Researcher: The target is an HTH iclR-type domain-containing protein: MATKSLFIEFMGDSPTVRVLDFLMSERDLDFSITDMARNSGIGRATLYRIWDALVRNGIIVPTRVIGKAKLYKLNKGNKKIKKLIELDDALILEDLRKRSRKLKVAAQQ

The starting binder is a nanobody: QLQLVESGGGLVQAGGSMRLSCAASRNITNVIMGWHRQAPGKQRELVAKIFLDFIEYADSVKGRFTISRDNTKNTVYLQMNSLKVEDTAVYYCAAEYYRTGRYYWGQGTQVTVSS

Here is the predicted structure of the unmutated complex.
Amino acid sequence: MATKSLFIEFMGDSPTVRVLDFLMSERDLDFSITDMARNSGIGRATLYRIWDALVRNGIIVPTRVIGKAKLYKLNKGNKKIKKLIELDDALILEDLRKRSRKLKVAAQQ
Amino acid sequence: QLQLVESGGGLVQAGGSMRLSCAASRNITNVIMGWHRQAPGKQRELVAKIFLDFIEYADSVKGRFTISRDNTKNTVYLQMNSLKVEDTAVYYCAAEYYRTGRYYWGQGTQVTVSS
């Protein structure tokens, strides 16, 4: 069974948080709206509803057009996004260190 | 799609040193990078992994091997010192995406330690 993202668990499970979680994991790639919804695990209608807020808050930026498809990626230049990336990194580090400590304790039993 | 290419393997005398390199086709800053090895007739085993400032080694290589990375080159290294015959194996670079648990592997580089 797949484990839910530490970022989603920490922040709460909402469409906006799911989009952020996906985009931070793939922070160097761009996506169509359809692919963004699919990979974030939310409906396309849901993504359209929150779209203006994602743009207004500087979470996503346009990159290119391929045919008629517009592509977007995480706005890594946004200071708030940089801090969210740092939070996500910290959650992962904490988990890796915790798992390492548990293995050492179990081996000594 | 992530591609990983190892280099630096070869033949070395016991007690010698060797450095392996793994070039990634994408930015690996947010990726757990690692080295695994597979000796003839044995299962592939973890040697070392790195994520940001977290580093973990297999007990058999602690103090002898050092994993490092150069983010400007999207490259991960394995410095192997005080090599032993039992270090003989094919060494594989691995990338693990924490969110999905997805793994990507290089094709491997042979390291042969002769006594």

Where do they meet?

Modeller: Every structure and binding effect here is computed rather than measured. Numbering is sequential along each chain, with no antibody scheme.

The binder's CDR2 lays F51, L52 and F54 along a target helix bearing I92, L93 and L96, while its D53 forms a salt bridge with target R97. CDR1 meets the target around S25, E26 and R27. In CDR3, Y98 rests against target L6, I92 and D95, and R99 reaches target D21.

Researcher: What does N30H+R99H do to the binder?

Modeller: Binder N30 hydrogen-bonds to the backbone of target S25 and touches R27; binder R99 pairs with target D21 and touches S25. The mutant ranks higher and becomes the template, the design that receives further edits.

H30 hydrogen-bonds to target R27 and D89. H99 does so with target D21 and D88 while fitting against M24 and S25. Histidine can both donate and accept hydrogen bonds, which may suit these polar patches, but neither edit can be credited alone.

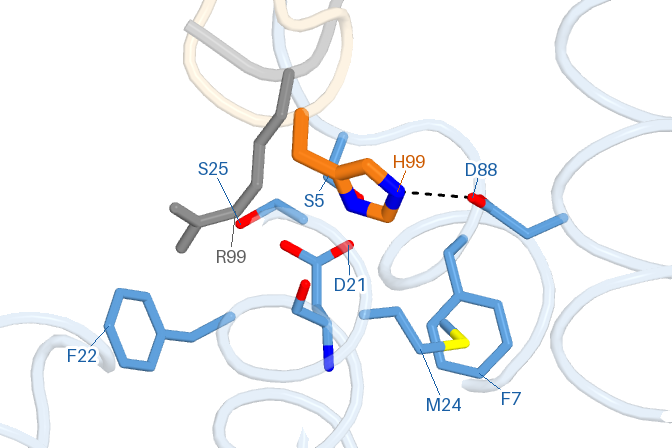
R99H near target D21, M24, S25 and D88, with the old side chain gray, the new one orange and target residues blue. Dashes in these pictures mark polar contacts in a single prediction; the description keeps to bonds found in a majority of the models.

Researcher: And H30D+H99M, replacing both histidines?

Modeller: H30 bridges target R27 and D89, and H99 bridges target D21 and D88. Replacing them is predicted to weaken binding, so both stay. D30 gains a salt bridge with target R27 but sits near the similarly charged D89, while M99 merely rests on target S5 and S25. Repulsion, lost hydrogen bonds or both could be responsible.

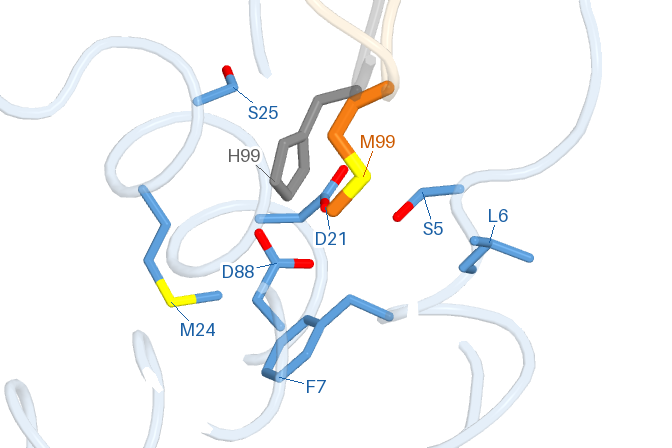
H99M with target S5, D21, S25 and D88.

Researcher: What about Y97N in CDR3?

Modeller: Binder Y97 lies against target S25. The edit is predicted to strengthen binding and joins the template. N97 only grazes target S25 and E26, but neighbouring binder Y98 gains contact with target L96. A smaller polar residue may let the loop settle better.

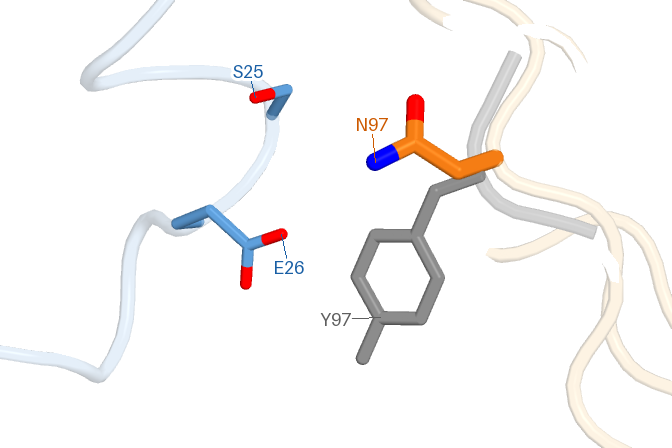
Y97N beside target S25 and E26.

Researcher: How does E56S fare?

Modeller: Binder E56, in CDR2, just brushes target S100. The edit is predicted to be neutral and is not kept. S56 has no lasting target contact, suggesting that the glutamate contributes little. Elsewhere, binder R26 reaches target L29 and binder Y104 hydrogen-bonds to target E26, without evident benefit.

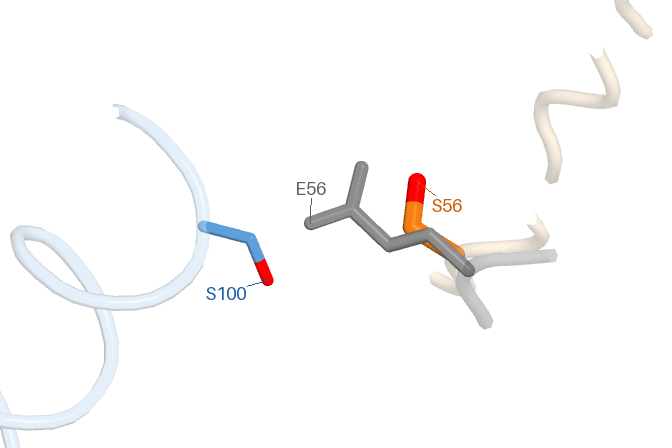
E56S with target S100.

Researcher: Back in CDR3, what happens with N97L?

Modeller: Binder N97 sits at the fringe of target S25 and E26. The mutant ranks lower, so asparagine stays. L97 scarcely reaches target E26, binder Y98 loses target L96, and binder K49 approaches the similarly charged target R99. Leucine is close to asparagine in size, so polarity probably matters here too.

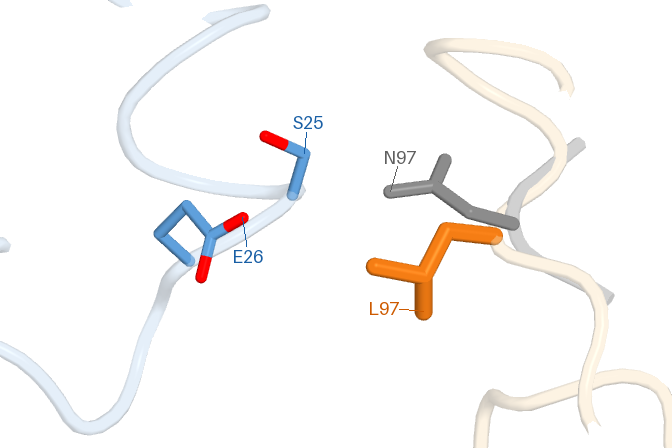
N97L beside target S25 and E26.

Researcher: And E56T?

Modeller: The glutamate again has only its glancing contact with target S100. This mutant ranks about level with the template, which is unchanged. T56 also skims that serine, and binder Y104 gains a hydrogen bond to target E26. Together with E56S, this suggests that the negative charge is dispensable.

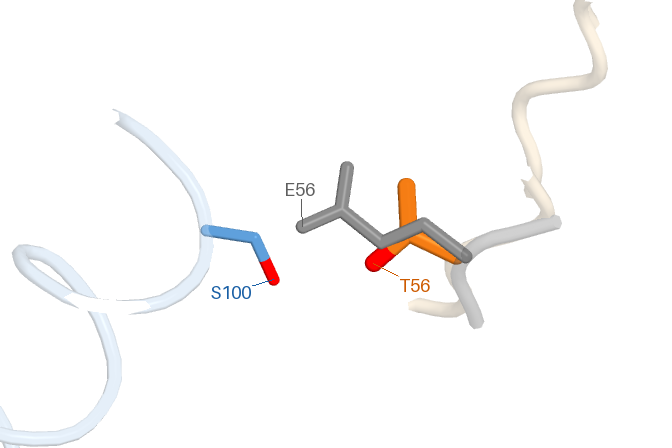
E56T with target S100.

Researcher: What is the effect of F51H+F54E?

Modeller: Binder F51 covers target D89, I92, L93 and L96, and binder F54 covers target L96, R97 and S100. The mutant is predicted to bind far more weakly and is set aside.

H51 retains only target L93 and L96. E54 touches target L93 and forms a salt bridge with R97. That charge pair probably cannot compensate for removing two hydrophobic rings from a leucine-rich surface, though each edit's share is unclear.

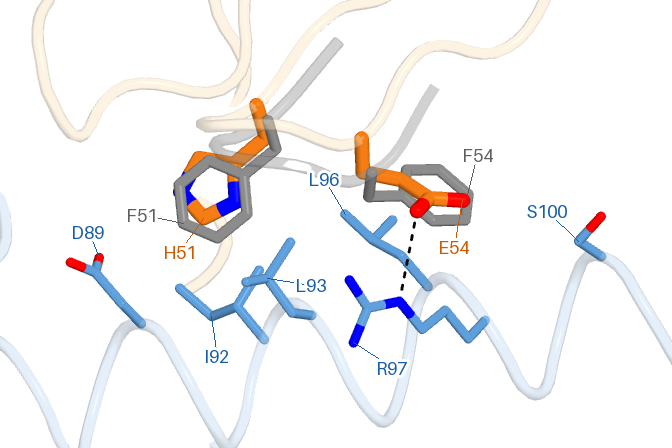
F51H+F54E against target I92, L93, L96 and R97.

Researcher: What about F51A on its own?

Modeller: This removes the ring spanning target D89, I92, L93 and L96. It is predicted to be strongly deleterious, and F51 stays. Alanine hardly reaches the two leucines, and binder H30 loses its packing against target I85 and D89. A methyl group seems much too small to cover this patch.

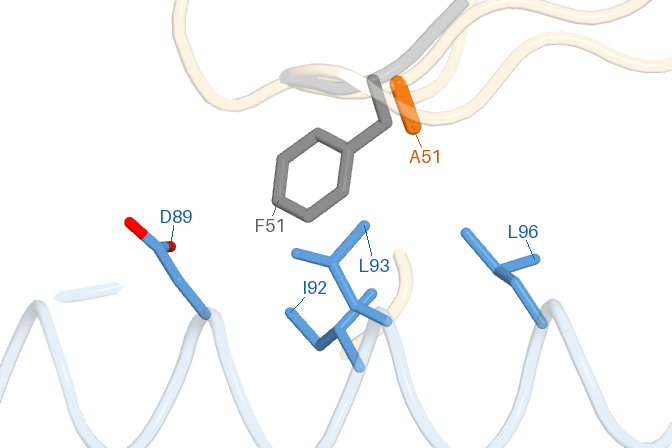
F51A facing target D89, I92, L93 and L96.

Researcher: How does F54L+H99K compare?

Modeller: Binder F54 lies over target L96, R97 and S100, while H99 hydrogen-bonds to target D21 and D88. The mutant ranks lower and is dropped.

L54 touches target L93 and L96, and binder L52 loses target L93. K99 forms a salt bridge with target D21 but gives up D88, M24 and S25. Preserving hydrophobicity or offering a complementary charge may not replace a fitted shape, although the two effects cannot be separated.

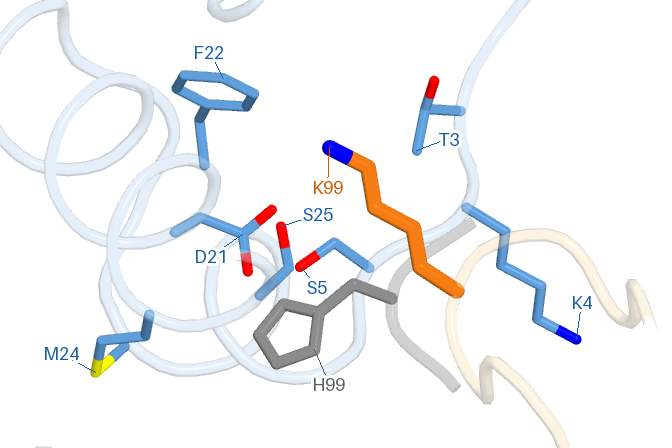
H99K near target D21, M24 and S25.

Researcher: And F54I alone?

Modeller: It replaces the ring resting on target L96, R97 and S100. Binding is predicted to weaken sharply, so the template keeps F54. I54 contacts target L93 and R97, leaving L96 and S100. Isoleucine is hydrophobic too, but it branches near the backbone and probably cannot reproduce the flat ring's reach.

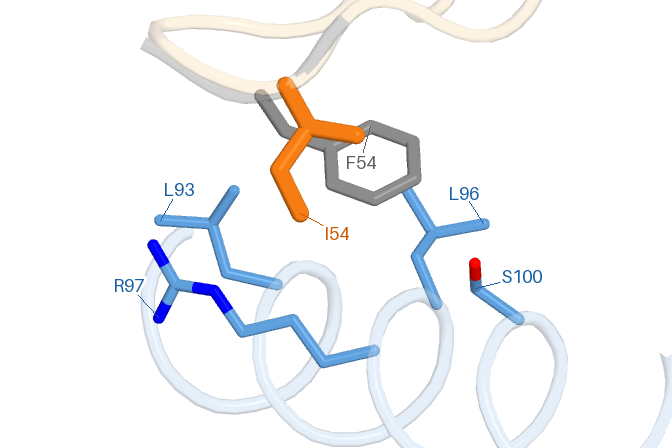
F54I against target L93, L96, R97 and S100.

Researcher: What does the charge reversal R26D do in CDR1?

Modeller: In this template, binder R26 only skirts target E26, D28 and L29. The edit is predicted to be neutral and is not carried forward. D26 touches target D28, bringing two negative charges together. The contacts do not explain why this goes unpenalized.

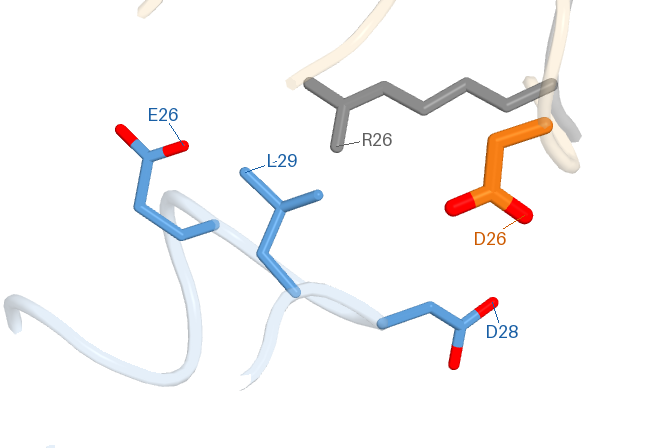
R26D near target E26, D28 and L29.

Researcher: And Y104L?

Modeller: Binder Y104, in CDR3, makes marginal contact with target E26. Predicted binding is essentially unchanged, and the template stands. L104 has no persistent target contact, so the tyrosine apparently adds little here.

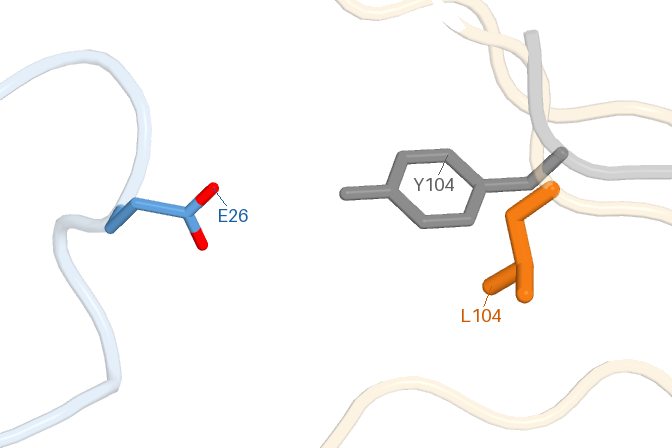
Y104L with target E26.

Researcher: What comes of F54Y+H99Y?

Modeller: Binder F54 meets target L96, R97 and S100; binder H99 meets target D21, M24, S25 and D88. The pair is predicted to be deleterious and is not adopted.

Y54 trades target S100 for L93. Y99 still hydrogen-bonds to target D88 and adds a backbone hydrogen bond with T3, but leaves D21, M24 and S25 for S5, L6 and I92. Those new contacts may be worth less than the old ones, though either edit could carry the cost.

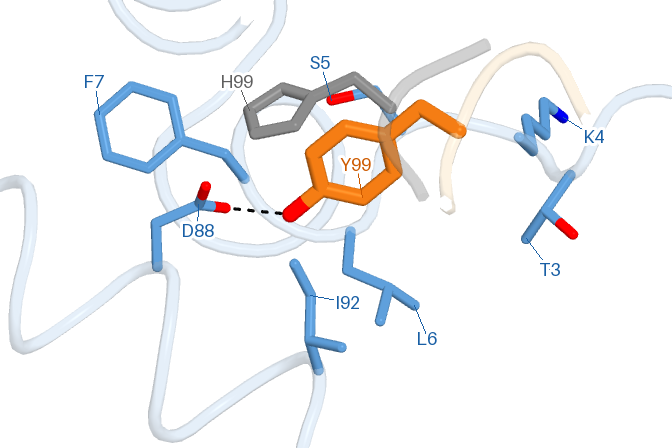
H99Y among target T3, S5, L6, D88 and I92.

Researcher: What about V31Y?

Modeller: Binder V31, in CDR1, has no stable contact with the target. The mutant is predicted to bind more tightly and becomes the template.

Y31 lies against target E26 and hydrogen-bonds to it. Binder N27 gains a hydrogen bond to target D28 and binder R26 touches target L29, while H30 lets go of target I85 and D89. The longer, hydroxyl-tipped side chain seems to favor engagement with the target loop, outweighing those losses.

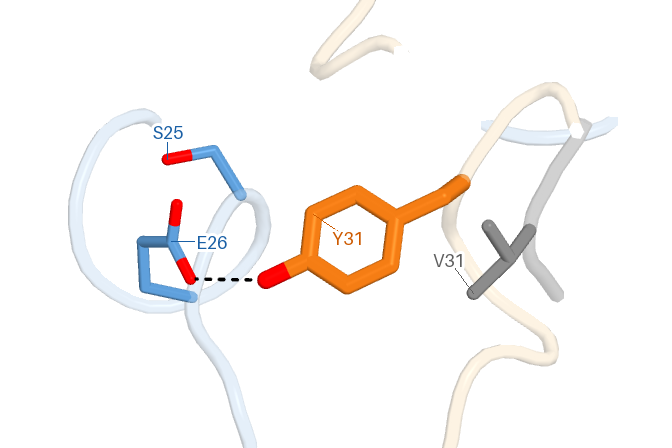
V31Y beside target S25 and E26.

Researcher: How does F54Y+N97Y fare on that template?

Modeller: Binder F54 still covers target L96, R97 and S100, and N97 now hydrogen-bonds to target S25 and E26. The mutant ranks far lower, so neither edit is kept.

Y54 keeps the same partners. Y97 hydrogen-bonds to the backbone of target M24 and S25. Binder H30 regains hydrogen bonds to target R27 and D89, but binder N27 and Y31 lose theirs to target D28 and E26. Bulk at binder position 97 may disturb CDR1, consistent with the Y97N result, although F54Y may also contribute.

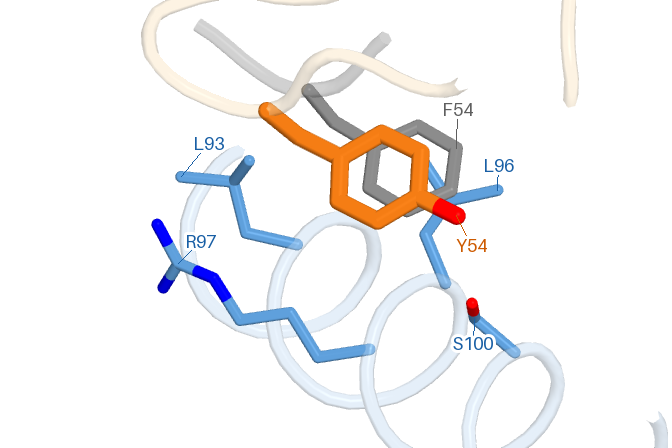
F54Y against target L96, R97 and S100.

Researcher: And F54W+H99R?

Modeller: Binder F54 has those same helix contacts, and H99 links target D21 and D88. The edits are predicted to weaken binding, leaving the template as it is.

W54 touches target L96 and hydrogen-bonds to S100 but loses R97. Binder R99 forms a salt bridge with target D21 and reaches F22 and the N39 backbone, but loses D88 and M24. A poorer fit at either position could account for the result.

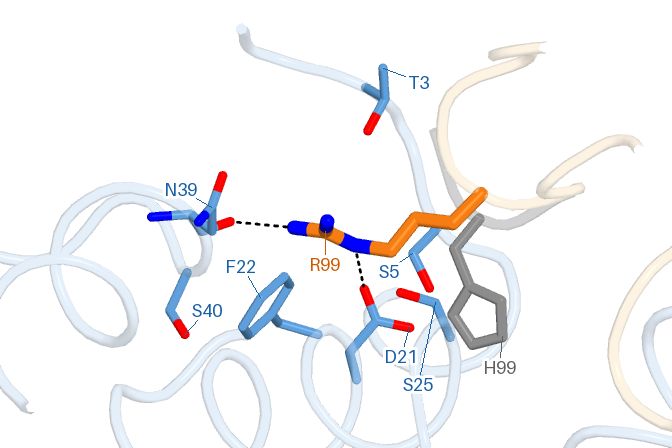
H99R near target D21, F22, S25 and N39.

Researcher: Which design ranks highest overall?

Modeller: The one carrying N30H+V31Y+Y97N+R99H. It ranks far above the start, and its interface is predicted with confidence. Its sequence is: QLQLVESGGGLVQAGGSMRLSCAASRNITHYIMGWHRQAPGKQRELVAKIFLDFIEYADSVKGRFTISRDNTKNTVYLQMNSLKVEDTAVYYCAAENYHTGRYYWGQGTQVTVSS

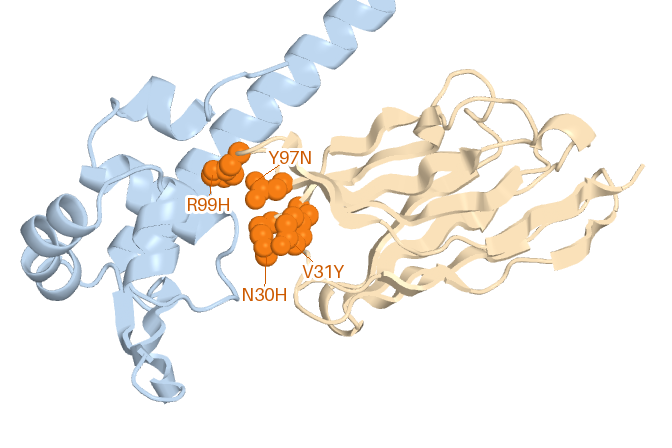
The whole final complex, with the target pale blue, the binder pale orange and side chains that differ from the start as orange spheres.

Researcher: So what does this target want from a binder?

Modeller: The predictions favor phenylalanines at binder positions 51 and 54, covering the target helix around I92, L93 and L96. Binder L52, D53 and Y98 also engage that helix, though no mutant tests them.

On the polar side, they favor tyrosine at binder position 31, reaching target E26, and a small polar asparagine at binder position 97, beside target S25 and E26. Histidine looks best at binder position 99, linking target D21 and D88, but its support, like that for H30, comes only from paired edits. Binder positions 26, 56 and 104 tolerate the substitutions tried.

The predictions argue against shrinking binder F51, replacing F54 with a branched side chain, or putting a bulky or hydrophobic residue at position 97. They also give no support to trading a well-fitted ring for a salt bridge.